Interviewer: A phenylalanine near the end of the chain marks this site on YchF, a bacterial ribosome-binding ATPase. The target sequence is: MLGLISFLTAGEPEVRAWTIRRGTHAVDAAGAIHSDIRRGFIRAETVSYDHFREAGNMAKAKEKGWVRLEGKDYVVQDGDMLLFRFNV

The starting nanobody is: QVQLQESGGGLVQPGGSLTLSCAASGYTFSSYVMGWFRQAPGKENEGVAAIFLDGSIITYADSVKGRFTISRDNAKDTVYLRMNSLKPEDTAIYYCASTNYFLTLGGDYDYWGQGTQVTVSS

Here is the predicted structure of the unmutated complex.
Amino acid sequence: MLGLISFLTAGEPEVRAWTIRRGTHAVDAAGAIHSDIRRGFIRAETVSYDHFREAGNMAKAKEKGWVRLEGKDYVVQDGDMLLFRFNV
Amino acid sequence: QVQLQESGGGLVQPGGSLTLSCAASGYTFSSYVMGWFRQAPGKENEGVAAIFLDGSIITYADSVKGRFTISRDNAKDTVYLRMNSLKPEDTAIYYCASTNYFLTLGGDYDYWGQGTQVTVSS
């Protein structure tokens, strides 16, 4: 077992996967994409993998009430779909 | 106050090329993700391309991949969309927009331009 998981970002129409260690906080997951996103981190709008697959996109997930607003210390779960809000 | 102003639209034949520009003012341009969106008659607004603050990360809609190129010049507070191999289906009003969300083609942008018409017709 390698201790690695993936989170997803939606750059519609494509979903991109990013590899992080299990136990990584959302702020550090943002840094895996770009240090500016970590530095300016405001929140991660988060949908579980299962809910995203069922909803089909972030807008539908939001209508269903499945989008969570997660802060810096949220521990990212394998397959999470994250949309980062930031300000630098 | 934030202003985004598109230019460069026009009438072009199928297979032709255009480059759109969007001049930004009233804020710190280099701190925002920039995107291009379009709305064809009778259709919903759709994201076309988006570019990260420093240009290092870019995304495109599948319908324009390989034909369109987004770029930005932070010294001139300007974002560009170079459109090649234009098709009638590309006919739309094109809008630039800016946001503090990581690279999305969803419609949740904070600031929007007024749009520039692109018409692809023989």
């Amino acid at each position: 077992m390698l201790g690695l998981i993936s989170f997803l970002t939606a750059g519609e129409p494509e979903v991109r996967a990013w590899t992080i260690r299990r136990g990584t906080h959302a702020v550090d997951a943002a840094g895996a994409i770009h240090s500016d996103i970590r530095r300016g981190f405001i929140r991660a709008e988060t949908v579980s993998y299962d809910h995203f697959r069922e909803a089909g996109n972030m807008a539908k997930a939001k209508e269903k009430g499945w989008v969570r607003l997660e802060g810096k210390d949220y521990v990212v779960q394998d397959g999470d779909m994250l949309l980062f809000r930031f300000n630098v | 106050q934030v202003q985004l102003q598109e230019s460069g639209g026009g009438l072009v034949q199928p297979g032709g090329s255009l480059t759109l520009s969007c001049a930004a003012s009233g804020y710190t341009f280099s701190s925002y993700v920039m995107g291009w969106f379009r709305q064809a008659p009778g259709k919903e607004n759709e994201g076309v391309a988006a570019i990260f603050l420093d240009g290092s990360i870019i995304t495109y809609a599948d319908s324009v991949k390989g034909r369109f190129t987004i770029s930005r010049d932070n010294a001139k507070d300007t974002v560009y969309l170079r459109m090649n191999s234009l098709k009638p289906e590309d006919t739309a009003i094109y809008y630039c927009a800016s946001t503090n969300y990581f690279l999305t083609l969803g419609g949740d942008y904070d600031y929007w331009g007024q749009g520039t018409q692109v018409t692809v017709s023989s």

How should we read them?

Designer: Both are numbered sequentially, with no antibody numbering scheme. All structures and binding effects here are computed, not measured. That phenylalanine is target F86, on a strand beside the nanobody's CDR3. Replacements are always in the nanobody.

Interviewer: We begin with L53Y+Y101R. L53 in CDR2 rests against target F86. Y101 in CDR3 hydrogen-bonds to target R43 and E45 and lies against L83 and R85. Does the pair cost us binding?

Designer: Yes, heavily, by prediction, and no reliable pose emerges. Arginine may be repelled by target R43 and R85, but either replacement could be responsible.

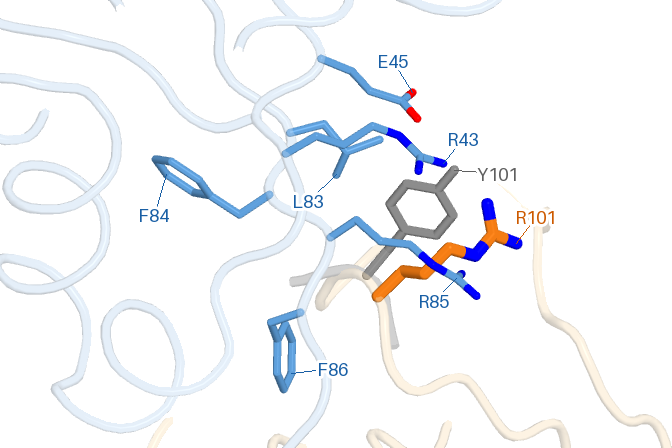
Y101R overlaid on the earlier pose near target R43, E45 and R85, with the old side chain gray, the new orange and target residues blue. Dashes in these pictures mark polar contacts in a single prediction; only those that persist from model to model count as bonds in the text.

Interviewer: Take N100G+L105Y, in CDR3. N100 meets target F86 through backbone and side chain, and L105 touches target E12. How does this candidate fare?

Designer: Better in the prediction, so it becomes the incumbent. G100 keeps the backbone hydrogen bond, while Y105 retains target E12, reaches M58 and hydrogen-bonds to K62. Tyrosine's reach and hydroxyl may help, though the credit can't be divided.

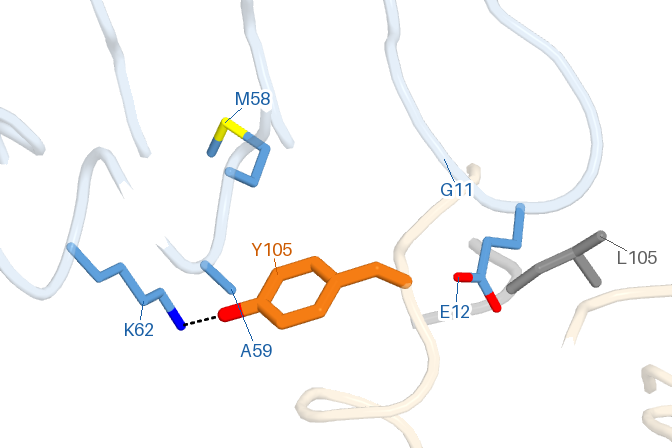
L105Y with target E12, M58 and K62.

Interviewer: Suppose the incumbent acquires L53S+L103V. L53 contacts target F86, and L103 in CDR3 grazes T9, A10, G11, E14 and L83. Which way does binding move?

Designer: Sharply downward, the model suggests. S53 hardly reaches target F86, V103 brushes only L83, and the backbone bond from nanobody T104 to target E12 disappears. Both smaller side chains may leave gaps.

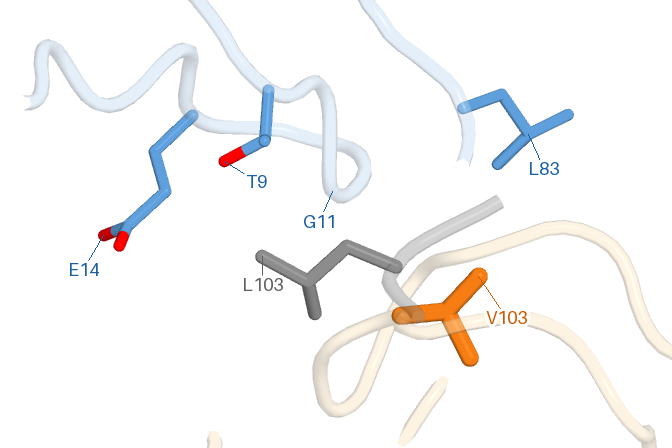
L103V with target T9, G11, E14 and L83.

Interviewer: G100 bonds to the backbone of target F86. F102 bonds to that of F84 and nestles among T9, W18, I33 and I37. Better or worse after G100D+F102I?

Designer: Much worse, as predicted, with no dependable pose. Isoleucine may fill that hydrophobic pocket poorly, or aspartate may disturb the backbone pairing.

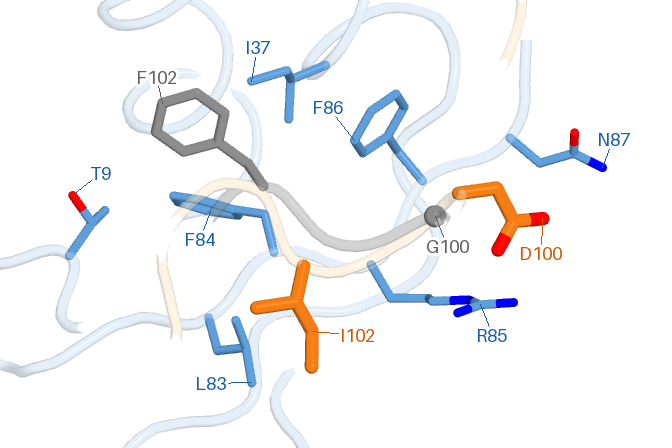
G100D+F102I overlaid on the earlier pose near target T9, I37, F84 and F86.

Interviewer: Does F102Y alone, in that same pocket, cost anything?

Designer: Predicted binding holds about level, and the incumbent stays. Y102 keeps target T9, I33, I37 and the F84 bond, though W18 contact and nanobody T104's bond to E12 drop out. The pocket seems to tolerate the hydroxyl.

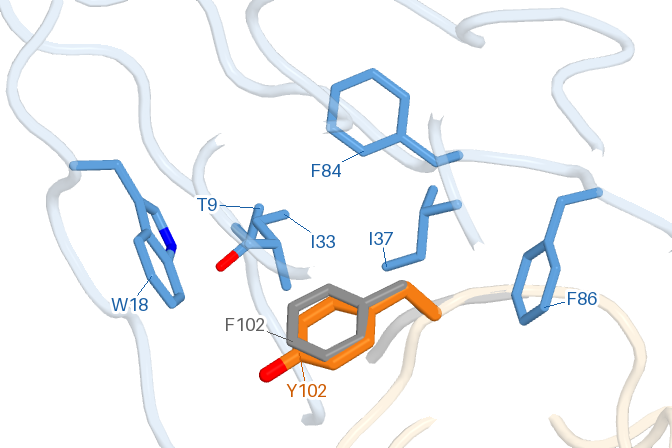
F102Y with target T9, W18, I33 and I37.

Interviewer: Now F102Y+T104P. F102 occupies the pocket, while T104 touches target L83 and bonds backbone to backbone with E12. How does it compare?

Designer: It is predicted to fare better and takes over as incumbent. Y102 contacts the whole pocket, including target W18, and P104 keeps the E12 bond while releasing L83. Since tyrosine alone is neutral, proline probably drives the gain, perhaps by stiffening CDR3.

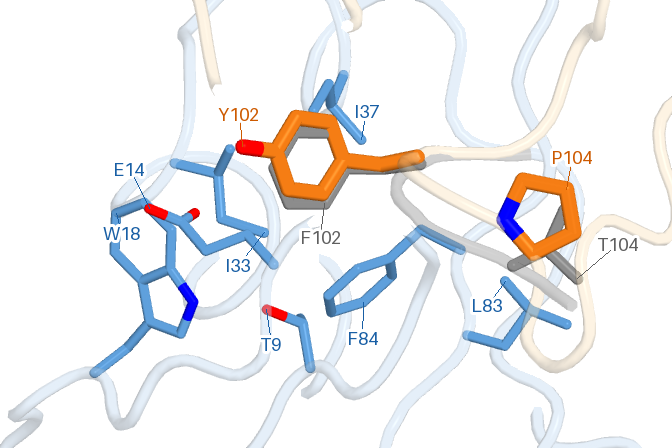
F102Y+T104P with target T9, W18, I37 and L83.

Interviewer: With L53 against target F86 and Y102 in the pocket, where would L53F+Y102S take binding?

Designer: Far downward in the model, which finds no convincing pose. Serine would leave the pocket largely empty, and phenylalanine may fit poorly at 53.

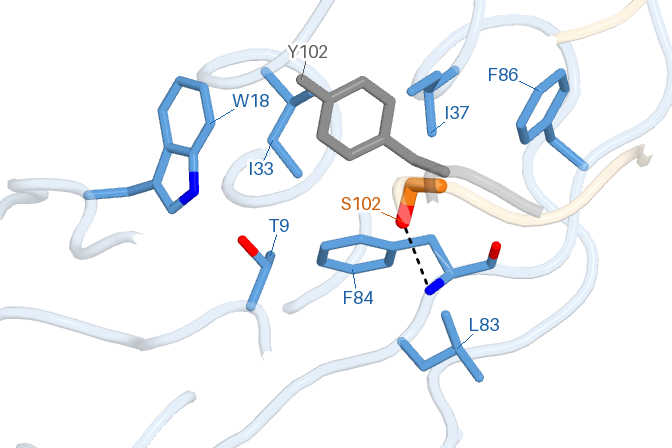
Y102S with target T9, W18, I33 and I37.

Interviewer: S31 in CDR1 just brushes target V88, and L103 skims A10, G11, E12 and L83. Better or worse after S31N+L103V?

Designer: Predicted binding is much worse. Both new residues make only glancing contact, and nanobody F37 and T59 lose their hold on target E12, P13 and E14. Valine at 103 appears in another large drop, so I suspect it, though it is never isolated.

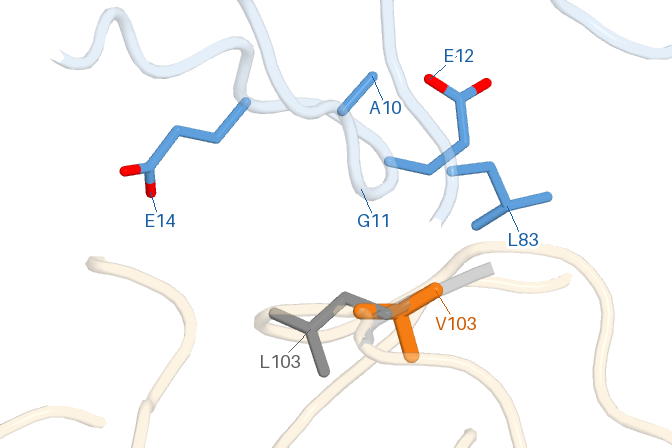
L103V with target A10, G11, E12 and L83.

Interviewer: Does L53Y by itself, changing the leucine against target F86, cost binding?

Designer: Yes, the predicted loss is large, with no trustworthy pose. The space beside target F86 may suit leucine's shape better than a rigid ring. This replacement could account for the L53Y+Y101R result too.

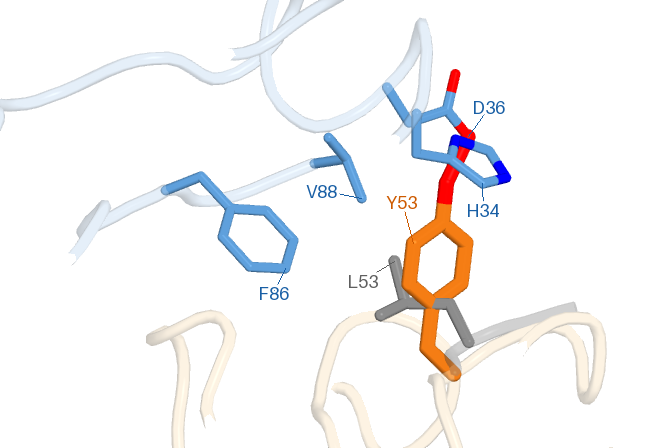
L53Y with target H34, D36, F86 and V88.

Interviewer: How does L53V+Y105E fare? L53 touches target F86, and Y105 now leans on M58.

Designer: Far worse by prediction, and the pose is unresolved. Valine shortens the reach toward target F86, while glutamate brings negative charge near E12 and E14. Either could matter.

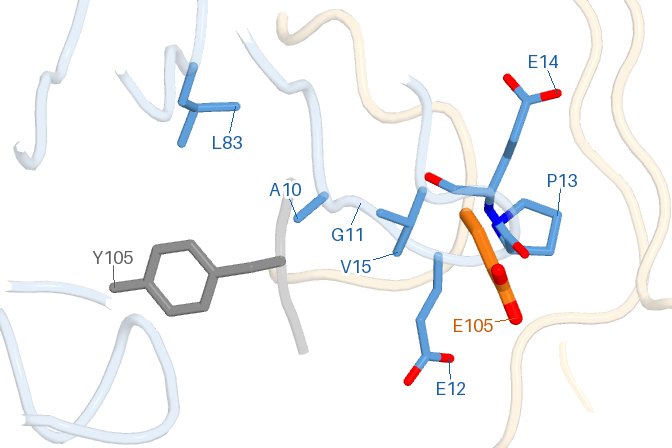
Y105E overlaid on the earlier pose near target E12, P13 and E14.

Interviewer: In CDR2, S56 hydrogen-bonds to target H34 and I57 lies against it. Which direction with S56P+I57F?

Designer: Steeply downward, most likely, as no credible pose is predicted. Proline removes the hydroxyl and may distort the turn, and phenylalanine may crowd the histidine.

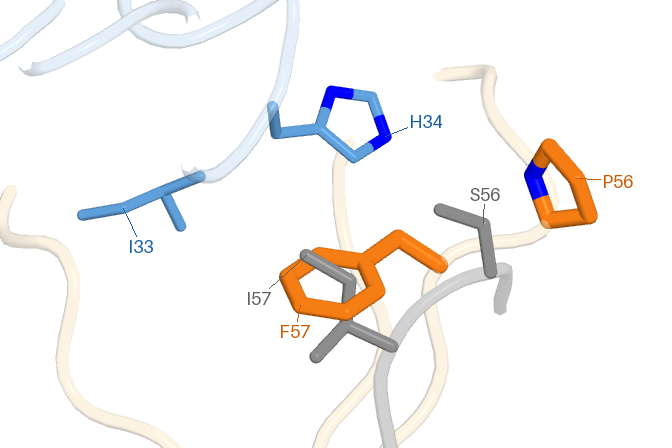
S56P+I57F with target I33 and H34.

Interviewer: Consider S56R+Y109W. S56 has that bond to target H34, and Y109 in CDR3 grazes target E12. Better or worse?

Designer: Worse, the prediction says. R56 finds no lasting partner, and W109 still only grazes target E12. The extra bulk seems to buy nothing, but the cause is unsettled.

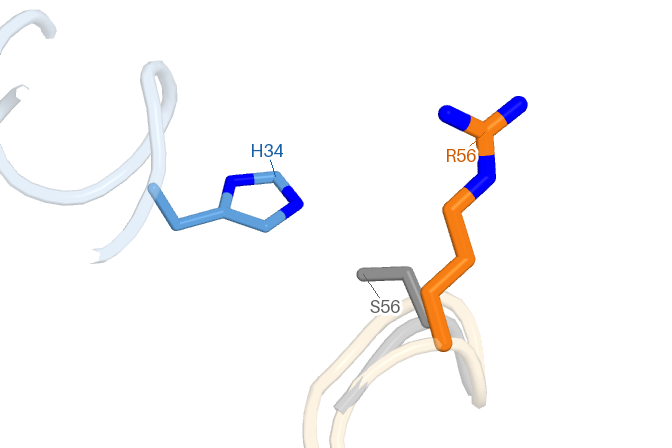
S56R with target H34.

Interviewer: G100 pairs with the backbone of target F86, and Y102 fills the pocket. Is there a cost to G100E+Y102H?

Designer: Yes, a large predicted one. Yet E100 gains a salt bridge to target R85 and a hydrogen bond to N87, and H102 stays in the pocket, though without W18. The added bonds may not repay the cost of burying polar groups.

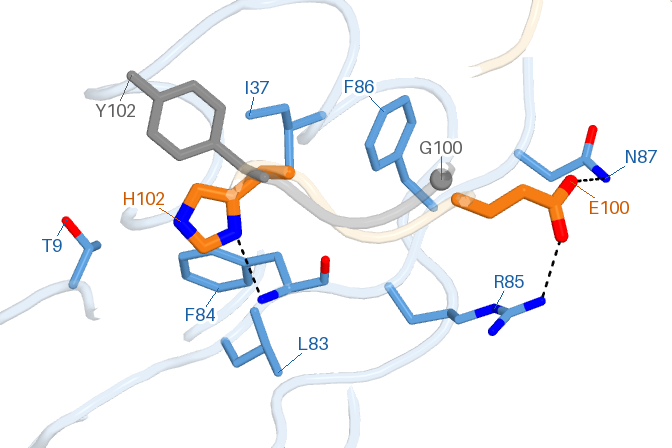
G100E+Y102H with target I37, F84, R85 and N87.

Interviewer: L103 only skims target A10, G11, E12 and L83. How does L103F fare?

Designer: Better, by prediction, making it the incumbent. F103 merely brushes target A10, G11 and E12, and nanobody S56 loses its bond to H34, so the contacts don't explain the gain. The ring might support CDR3's shape.

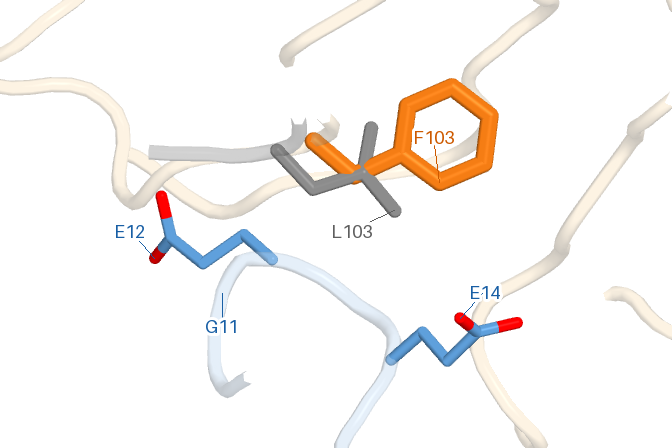
L103F with target G11, E12 and E14.

Interviewer: D54 in CDR2 hydrogen-bonds to target H34 but sits near the like-charged D36. Where does D54L send binding?

Designer: A long way down in the model, with no reliable pose. Leucine removes the repulsion, but the hydrogen bond, or aspartate's role in shaping the turn, apparently matters more.

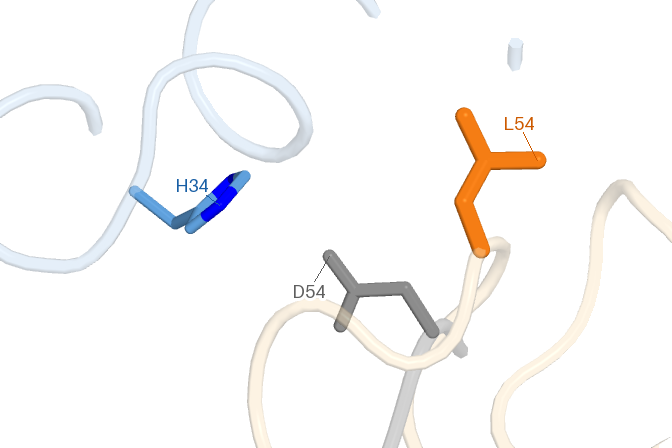
D54L with target H34.

Interviewer: P104 makes a backbone bond to target E12. Better or worse after reverting with P104T?

Designer: Much worse, as computed. T104 only brushes target G11, and both it and nanobody G106 lose their bonds to E12. That supports the idea that proline holds the loop in register.

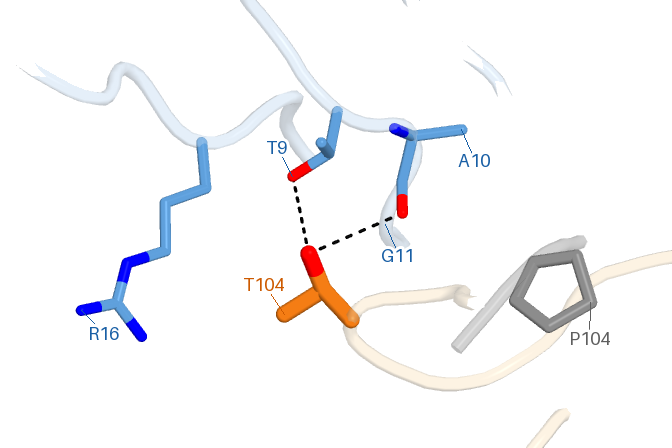
P104T near target T9, A10, G11 and R16, with the old binder overlaid on the new pose.

Interviewer: I57 touches target H34, and Y105 now covers A10, G11, E12 and M58. Does I57F+Y105P cost anything?

Designer: Yes, predicted binding falls a long way. F57 keeps target H34, but nanobody D54 loses its bond there, and P105 makes only faint contacts. Losing tyrosine's broad surface is a plausible cause, though F57 may contribute.

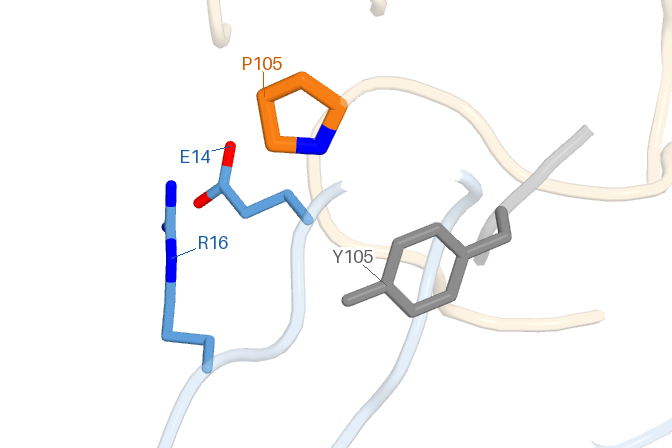
Y105P near target E14 and R16, with the old binder overlaid on the new pose.

Interviewer: F52 in CDR2 spans target H34, D36, I37 and F86, and G100 pairs with F86's backbone. How does F52G+G100L compare?

Designer: It is predicted to fare far worse. G52 holds no stable contact. L100 keeps the backbone bond and touches target R85 and F86, but nanobody Y102 loses T9 and W18. Removing the ring probably leaves a cavity, and leucine may displace CDR3.

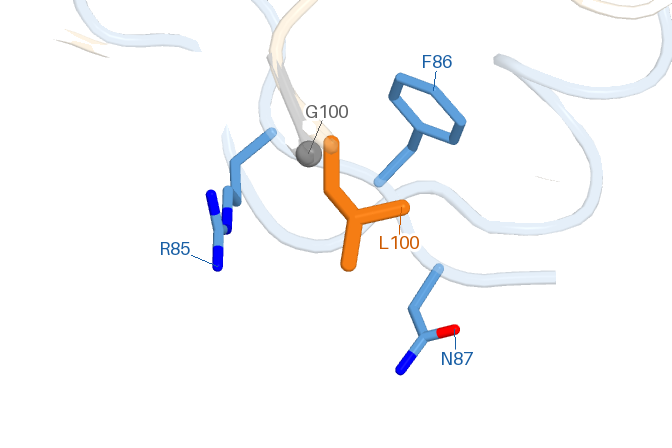
G100L with target R85, F86 and N87.

Interviewer: Which design comes out best overall?

Designer: The one carrying N100G+F102Y+L103F+T104P+L105Y, predicted to bind far better than the start, with a confidently modelled interface. Its sequence is: QVQLQESGGGLVQPGGSLTLSCAASGYTFSSYVMGWFRQAPGKENEGVAAIFLDGSIITYADSVKGRFTISRDNAKDTVYLRMNSLKPEDTAIYYCASTGYYFPYGGDYDYWGQGTQVTVSS

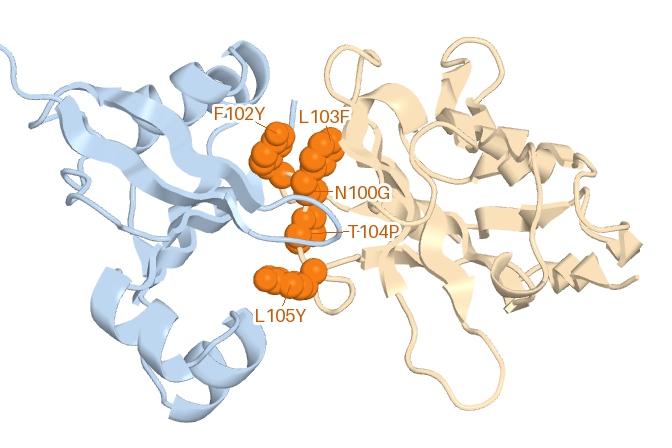
The final complex, with the target pale blue, the binder pale orange and side chains that differ from the start as orange spheres.

Interviewer: What does this target want from a binder?

Designer: The predictions favor a CDR3 that pairs its backbone with target F84 and F86, with glycine at 100 and phenylalanine or tyrosine at 102 in the pocket of T9, W18, I33 and I37. Y101 supplies hydrogen bonds to target R43 and E45. Phenylalanine at 103 and proline at 104 appear to shape the loop along target E12, and Y105 extends to M58. Nanobody D108 and D110 form salt bridges with target K62 and R85.

In CDR2, they favor keeping F52 and L53 against target F86, and D54 bonded to H34. They argue against tyrosine at 53, leucine at 54 and threonine at 104. With less certainty, because the evidence comes from pairs, they also disfavor other replacements at 53, acidic or bulky residues at 100, smaller ones at 52, 102, 103 or 105, and changes at 56 and 57 beside the target's histidine.